User: My target is an ATP-dependent zinc protease from a Bdellovibrionales bacterium: MKKKPEKGILGWREIIAIPTLGIKQINVKVDTGAQTSALHVTNLKVKKRGRTKFAYFRVHPKQKSSLPIIETKAKIKDFRRIRSSNGIVSERPVIDVDIVIGQNKFQIELNLVNRDLMGYRMLLGRSAMKGRYLVDSGKSYQQSKHRKKRKKHI

My starting binder is a nanobody: QVQLVESGGGLVQPGGSLRLSCAASGSIVSDFPMGWYRQAPGKQRELVAHISLDGETRYADSVKGRFTISRDNAKNTVYLQMNSLKPEDTAVYYCNEALFTLVGSRLIALEPDGSWGQGTQVTVSS

Backbone model:
């Protein structure tokens, strides 16, 4: 059964969880100009386990803070050529993750990038929102209003 | 599959030293971030030392300055040098892959995917 008329509302920024990576809270910028979601990572290493490749990396989910630091890993689904906003194409690992936005949990693809995402640690792309959300460009935290005062600095 | 054998534990007086060894088979220790964990009776297993893929090390506050984790890739072995031992260091010590979260000064581990070895008992008693 299709649920088109019941799409949720995202602000232009939200706080979400990524249980697959052990991330309880991370700020995400909603980016309707990007098809695929992106995560800023550091210390990225690729290791083989038989025919499967794994990415080992660190995430700094809080902007403007050195903590927390989360070291994690994920199975690499493939490597994709992705054009950044400055026109440069790079090959990036792509992983599948479960994300939690409000009360909704669902799987998305996430490319791993080793450079800053305009001051955000994660961009939420169109494929993650398609069929699920509309974006209110004038509002923040429409799915994450329960966040603590400390999570609202921007 | 991967087997981890811890050794080097024993009974030591406060202020003493021990060096623990973790021999791995079925995997290469330089391919994983590795850690030493300990579990005292009635307590949860906790990560006390971590070594990353690039050799960077981190420690729980309770052991910082006293414990040193290291890795010998030629011997496929991870070590824990424990100095200035205290009674509260008494525990069974285990090695395993370690993925950490650092929250404030707290070093917390995600549960590793693999099986645990039998561990090695360290007892610090006067």
């Amino acid at each position: 059964m299709k649920k088109k008329p019941e799409k949720g509302i995202l602000g232009w920024r939200e706080i979400i969880a990524i249980p697959t990576l052990g991330i309880k809270q991370i700020n995400v910028k909603v980016d309707t100009g990007a098809q695929t979601s992106a995560l800023h990572v550091t210390n990225l290493k690729v290791k083989k386990r038989g025919r499967t490749k794994f990415a080992y990396f660190r995430v700094h989910p809080k902007q403007k803070s050195s903590l927390p630091i989360i070291e994690t890993k994920a199975k690499i689904k493939d490597f994709r050529r992705i054009r950044s906003s400055n026109g440069i194409v790079s090959e990036r690992p792509v992983i599948d993750v479960d994300i939690v936005i409000g009360q909704n949990k669902f799987q998305i693809e996430l490319n791993l990038v080793n450079r800053d995402l305009m001051g955000y640690r994660m961009l939420l792309g169109r494929s993650a929102m398609k069929g699920r959300y509309l974006v209110d460009s004038g509002k923040s935290y429409q799915q994450s209003k329960h966040r603590k005062k400390r999570k609202k600095h921007i | 599959q991967v087997q981890l054998v811890e050794s080097g534990g024993g009974l030591v007086q406060p202020g003493g030293s021990l060096r623990l060894s973790c021999a791995a088979s079925g995997s290469i220790v330089s391919d994983f971030p590795m850690g030493w964990y300990r579990q005292a009776p009635g307590k949860q297993r906790e990560l006390v030392a971590h070594i990353s893929l690039d050799g960077e090390t981190r420690y729980a506050d309770s052991v910082k300055g006293r414990f040193t984790i290291s890795r010998d890739n030629a011997k496929n072995t991870v070590y824990l040098q424990m100095n200035s031992l205290k009674p509260e260091d008494t525990a069974v010590y285990y090695c395993n892959e370690a993925l950490f979260t650092l929250v404030g000064s707290r070093l917390i581990a995600l549960e590793p995917d693999g099986s645990w070895g039998q561990g090695t008992q360290v007892t610090v008693s006067s």

Where does it sit?

Reply: It lies across target strands carrying K45, K47, R49, Y56, R58 and the stretch from I69 to K73, plus nearby loops. CDR1 and CDR2 meet a largely basic patch, while CDR3 runs alongside that stretch. Numbering is sequential along each chain, not by an antibody scheme. All structures here are modelled, and the effects on binding are computed from them, not measured.

User: Call the best design so far the template. Does the binder mutant with A98M and V103L lose or gain affinity against it?

Reply: In CDR3, A98 only grazes target E71, and V103 grazes target P68. The mutant loses a great deal of predicted affinity. It has no reliable pose, so its contacts are unknown. Larger side chains may crowd the loop, but neither swap can be singled out.

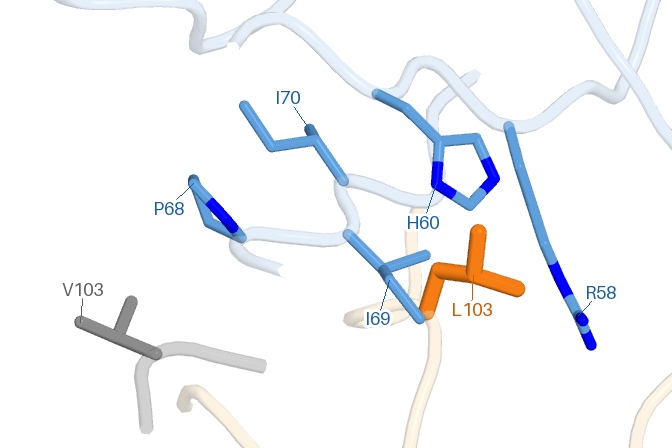
V103L laid onto the template's pose, with the old side chain gray, the new one orange, and target residues including P68, I69 and I70 blue. Only one of the repeated predictions is pictured each time, with dashes for its possible hydrogen bonds; some don't hold up in repeat predictions, and the text doesn't count them.

User: I need a binder at least as good as the template. Does L99I with F100Y clear that bar?

Reply: CDR3's L99 rests against target Y56, E71, T72 and K73. Its neighbour F100 contacts target R58, I69 and E71, pairing backbones with E71. The mutant is predicted to fall far short. No dependable pose emerges, which suggests that altered branching, an added hydroxyl or both disturb a close fit.

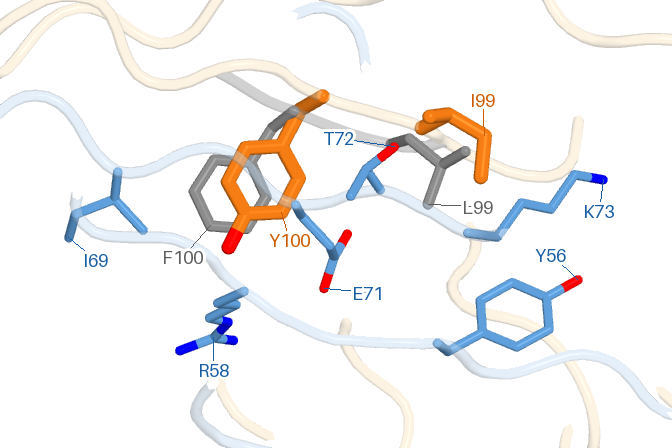
L99I and F100Y overlaid on the template's pose, near target Y56, R58, E71 and K73.

User: Would L102P likely compromise the binder's hold?

Reply: L102, in CDR3, lies against target L67 and I69 and shares a backbone hydrogen bond with I69. Yes, the predicted hold is severely weakened. The mutant cannot be placed with confidence. Proline lacks an amide hydrogen and restricts the backbone, so it probably disrupts that pairing.

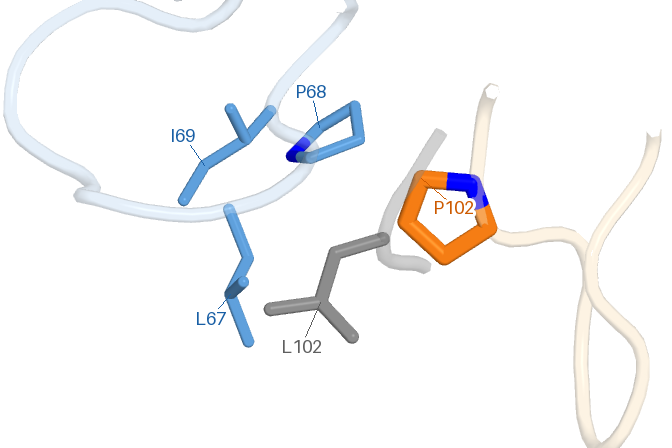
L102P beside target L67, P68 and I69.

User: Do D31S, P33T and F100M together lose or gain affinity?

Reply: In CDR1, D31 forms a salt bridge with target K47 and P33 leans on target Y56. Binder F100 covers target R58, I69 and E71. Predicted affinity drops sharply. The pose is uncertain, and the missing charge, proline rigidity or aromatic ring could each contribute.

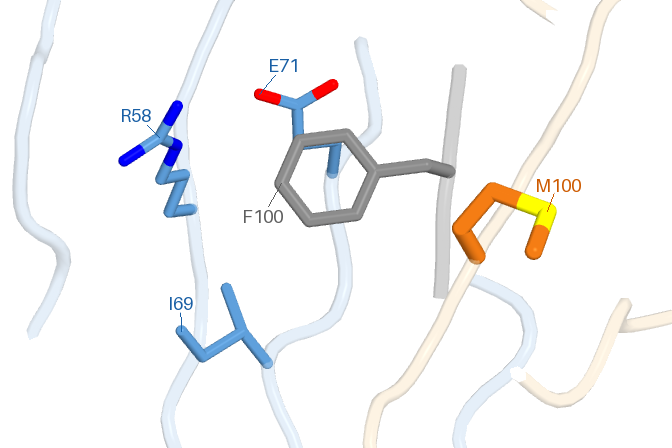
F100M with target R58, I69 and E71.

User: Is a mutant with E56Y, L99M and L102F at least as good as the template?

Reply: CDR2's E56 pairs its charge with target R58. Binder L99 sits among target Y56 and E71 to K73, and binder L102 against target L67 and I69. No, it is predicted to be far worse. No clear binding mode appears. Losing the salt bridge or reshaping either leucine might be responsible.

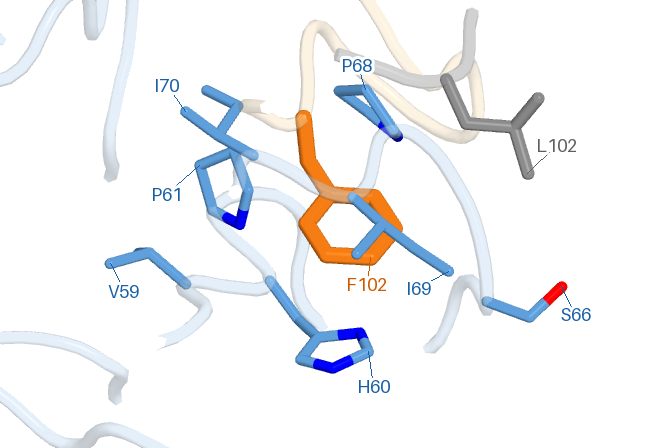
L102F placed on the template's pose, near target H60, P61, P68 and I69.

User: Would E56F with T101S put the hold at risk?

Reply: Binder E56 makes the salt bridge to target R58, and CDR3's T101 touches target I70. Yes, the hold is expected to weaken greatly. There is no trustworthy pose. Both mutants that replace binder E56 do badly, hinting that its charge matters, though neither tests it alone.

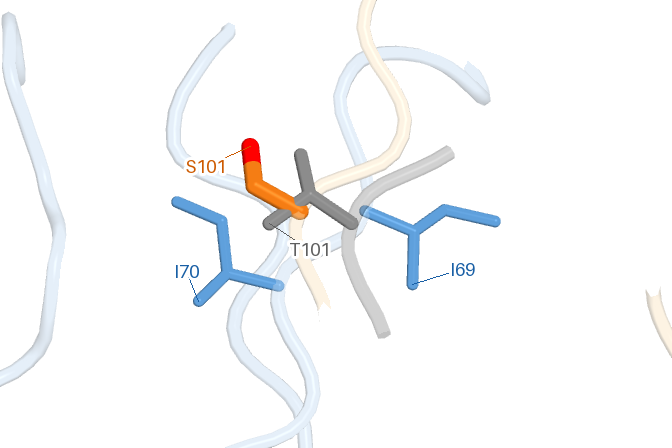
T101S next to target I69 and I70.

User: Does L99W alone raise or lower affinity?

Reply: Binder L99 nestles between target Y56, E71, T72 and K73. The swap lowers predicted affinity by a wide margin. The mutant finds no convincing position, plausibly because tryptophan is too bulky for a space that suits leucine.

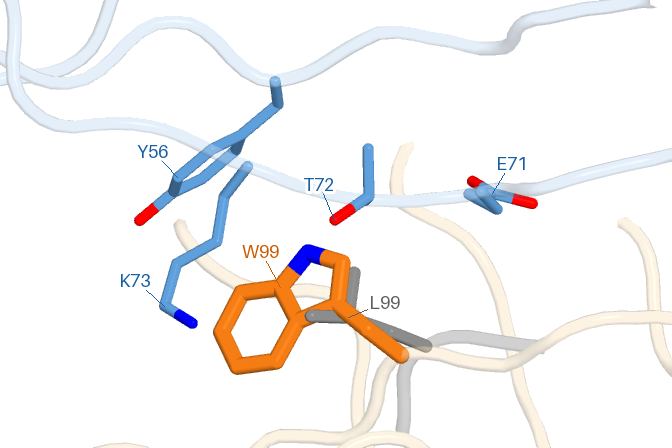
L99W among target Y56, E71, T72 and K73.

User: Does F100D measure up to the template?

Reply: Binder F100 lies over target R58, I69 and E71. No, it falls well below in the predictions. Its placement is unresolved. Aspartate could in principle pair with target R58, but it removes a broad nonpolar surface and brings negative charge near target E71, both likely costs.

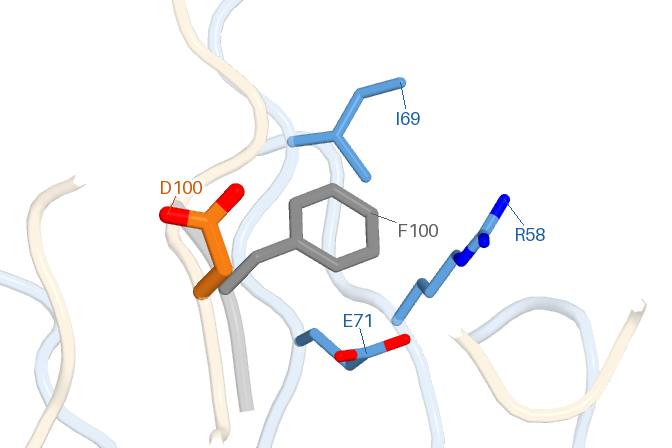
F100D facing target R58, I69 and E71.

User: Would L53I, F100L and D113Y loosen the grip?

Reply: CDR2's L53 contacts target K45, K47 and Y56. In CDR3, F100 covers target R58, I69 and E71, and D113 forms a salt bridge with target K73. Yes, the modelled grip is much looser.

Binder I53 keeps the same partners, Y113 rests on target K73 without the salt bridge, and binder F32 reaches target Y56. Binder L100 hydrogen-bonds to target E71 through its backbone but loses the ring's packing. That loss is a plausible cause, consistent with F100D, although the other swaps may contribute.

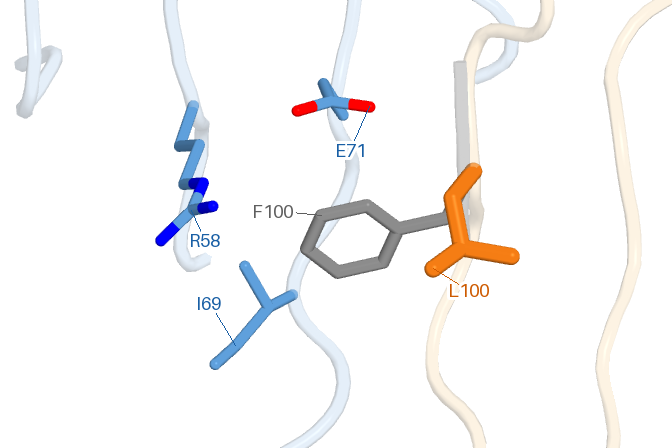
F100L alongside target R58, I69 and E71.

User: Is affinity lost or gained with binder swaps L53Y, R58L and L99F?

Reply: Binder L53 touches target K45, K47 and Y56, and binder L99 meets target Y56 and E71 to K73. The binder's own R58, in CDR2, sits near the like-charged target R58. Much of the predicted affinity is lost. No firm pose results. Any relief of charge repulsion may be outweighed by putting aromatic rings where leucines fit.

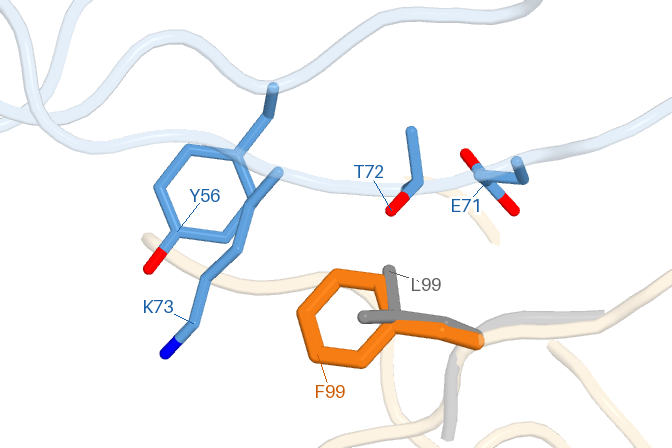
L99F amid target Y56, E71, T72 and K73.

User: Does A98T with T101I meet the template's standard?

Reply: Binder A98 skims target E71, and binder T101 rests on target I70. Yes, it is predicted to surpass it, and becomes the template. T98 still only skims E71, I101 packs against I70, and binder E97 gains a salt bridge with target R49. Isoleucine keeps threonine's branching while offering a more hydrophobic partner for I70, which may explain the gain, but neither swap is isolated.

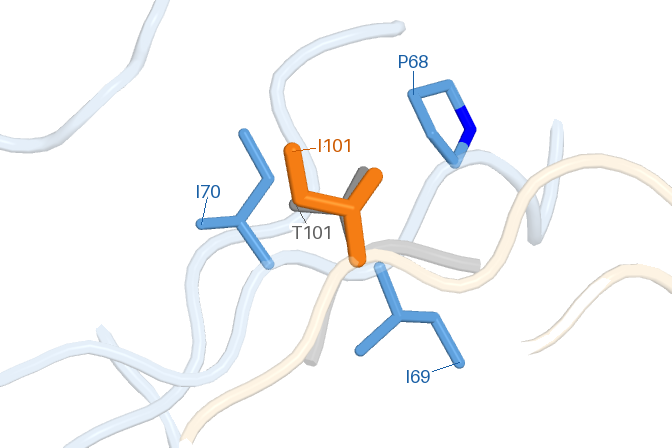
T101I by target P68, I69 and I70.

User: Would adding S52Q compromise the hold?

Reply: S52, in CDR2, makes only marginal contact with target R58 and E71. Yes, the computed hold suffers badly. The mutant has no credible pose. Serine may occupy a gap too narrow for glutamine, so a light contact need not mean spare room.

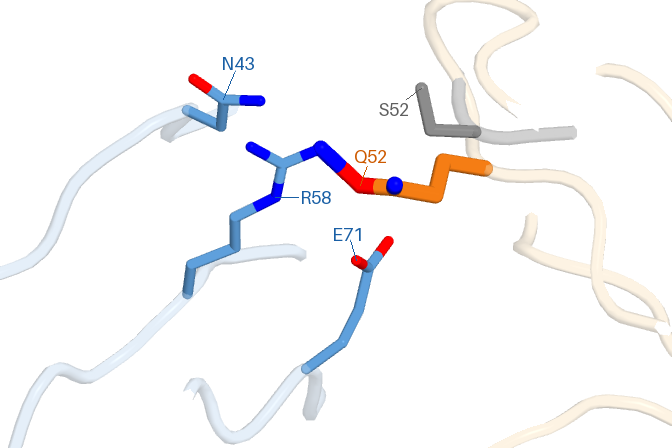
S52Q near target N43, R58 and E71.

User: Does the mutant with T98A, R106S and D113T lose or gain affinity?

Reply: All three are in CDR3. T98 brushes target E71, R106 has no lasting target contact, and D113 pairs its charge with target K73. It gains predicted affinity and becomes the template, keeping I101.

Neither the restored A98 nor S106 steadily touches the target. T113 hydrogen-bonds to target K73, while binder E97 settles against K73 and gives up its bridge to target R49. The contacts don't clearly explain the gain, though T98 and that bridge appear dispensable.

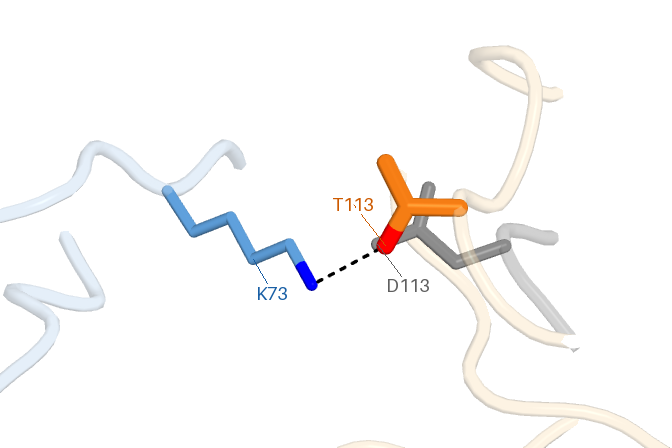
D113T beside target K73.

User: Do H50N, L53Y and L110T together clear the bar this template sets?

Reply: Here CDR2's H50 lightly touches target E71, binder L53 lies on target K45, K47 and Y56, and CDR3's L110 on target T72. No, the prediction falls far short.

N50 remains a faint contact, and T110 has no steady one. Y53 meets target N43 and K45 and hydrogen-bonds to N43's backbone, but leaves K47 and Y56. Binder F32, S52 and F100 gain contacts with target Y56, E71 and I69 respectively, while binder E97 stops packing against target K73. The new contacts apparently fail to replace the lost ones, though no single swap can be blamed.

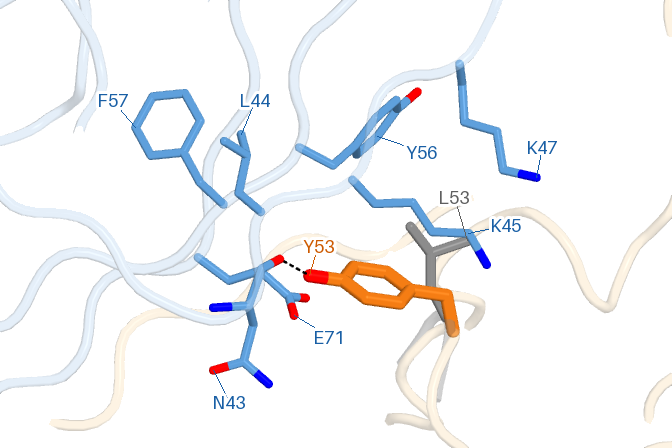
L53Y with target N43, K45, K47 and Y56.

User: Would L110Q likely weaken the hold?

Reply: Binder L110 leans on target T72. Weakening is unlikely: the hold is predicted to tighten, and this mutant becomes the template. Q110 hydrogen-bonds to the backbone of target E71. Binder P33 now packs against E71 too, and binder F100 regains contact with target R58 and I69. Glutamine probably has the reach to serve a backbone group that leucine cannot bond with and the shorter threonine misses.

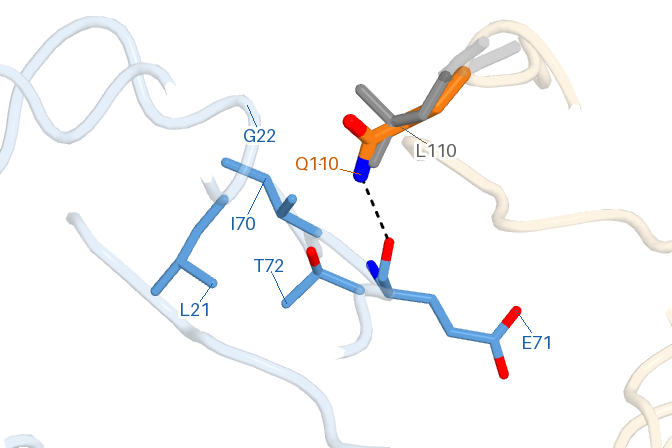
L110Q near target L21, G22, E71 and T72.

User: Does T113I cost or add affinity?

Reply: Binder T113 hydrogen-bonds to target K73. Predicted affinity is about the same, so the template keeps threonine. I113 hardly reaches K73, suggesting that the hydrogen bond contributes little overall.

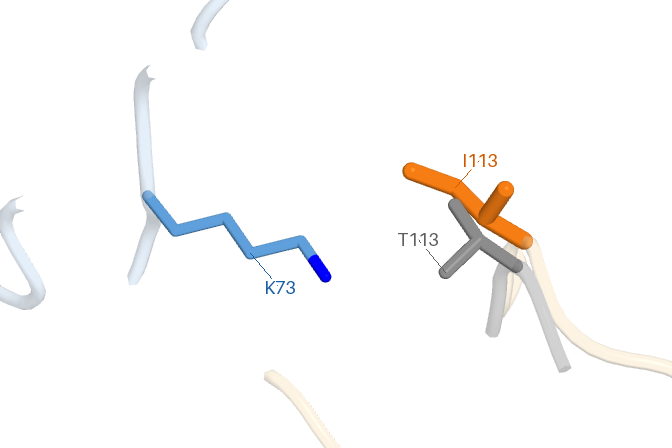
T113I next to target K73.

User: Is G104Q at least a match for the template?

Reply: G104, in CDR3, just brushes target L67. Yes, it is predicted to be roughly equal, and the template stays unchanged. Q104 also only brushes L67, so its side chain probably points mostly into solvent.

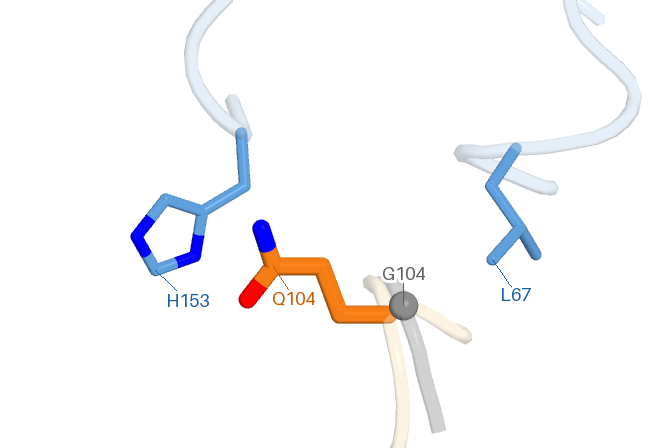
G104Q with target L67 and H153.

User: Which design is best overall?

Reply: It carries T101I, R106S, L110Q and D113T, all in CDR3. Its interface is confidently modelled, and it is predicted to bind far better than the starting nanobody.

Its sequence is: QVQLVESGGGLVQPGGSLRLSCAASGSIVSDFPMGWYRQAPGKQRELVAHISLDGETRYADSVKGRFTISRDNAKNTVYLQMNSLKPEDTAVYYCNEALFILVGSSLIAQEPTGSWGQGTQVTVSS

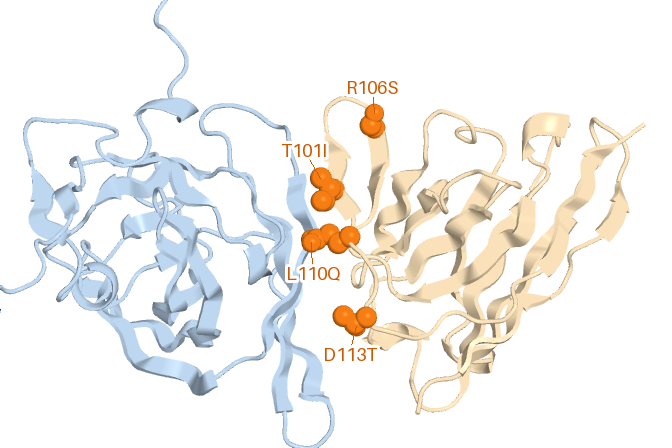
The final complex, with the target pale blue, the binder pale orange, and side chains that differ from the start as orange spheres.

User: What does this target want from a binder?

Reply: The predictions favor a CDR3 whose backbone pairs with target I69 and E71, with leucine at binder position 99, phenylalanine at 100 and leucine at 102. Hydrophobic isoleucine at 101 appears to suit target I70. Glutamine at 110, reaching the backbone of target E71, is the only gain traced to a single swap.

Around that core, the favored design keeps acidic binder residues D31, D54, E56 and E97 opposite target K47, K45, R58 and K73 respectively. It also keeps binder P33 and L53 against target Y56, and a small serine at 52. Binder positions 104 and 113 look more forgiving, and 113 needs no negative charge.

The predictions argue against proline at 102, aspartate at 100, tryptophan at 99 and glutamine at 52. Less directly, from combined swaps, they discourage aromatic rings at binder positions 53 and 56, and even conservative replacements at 99 and 100.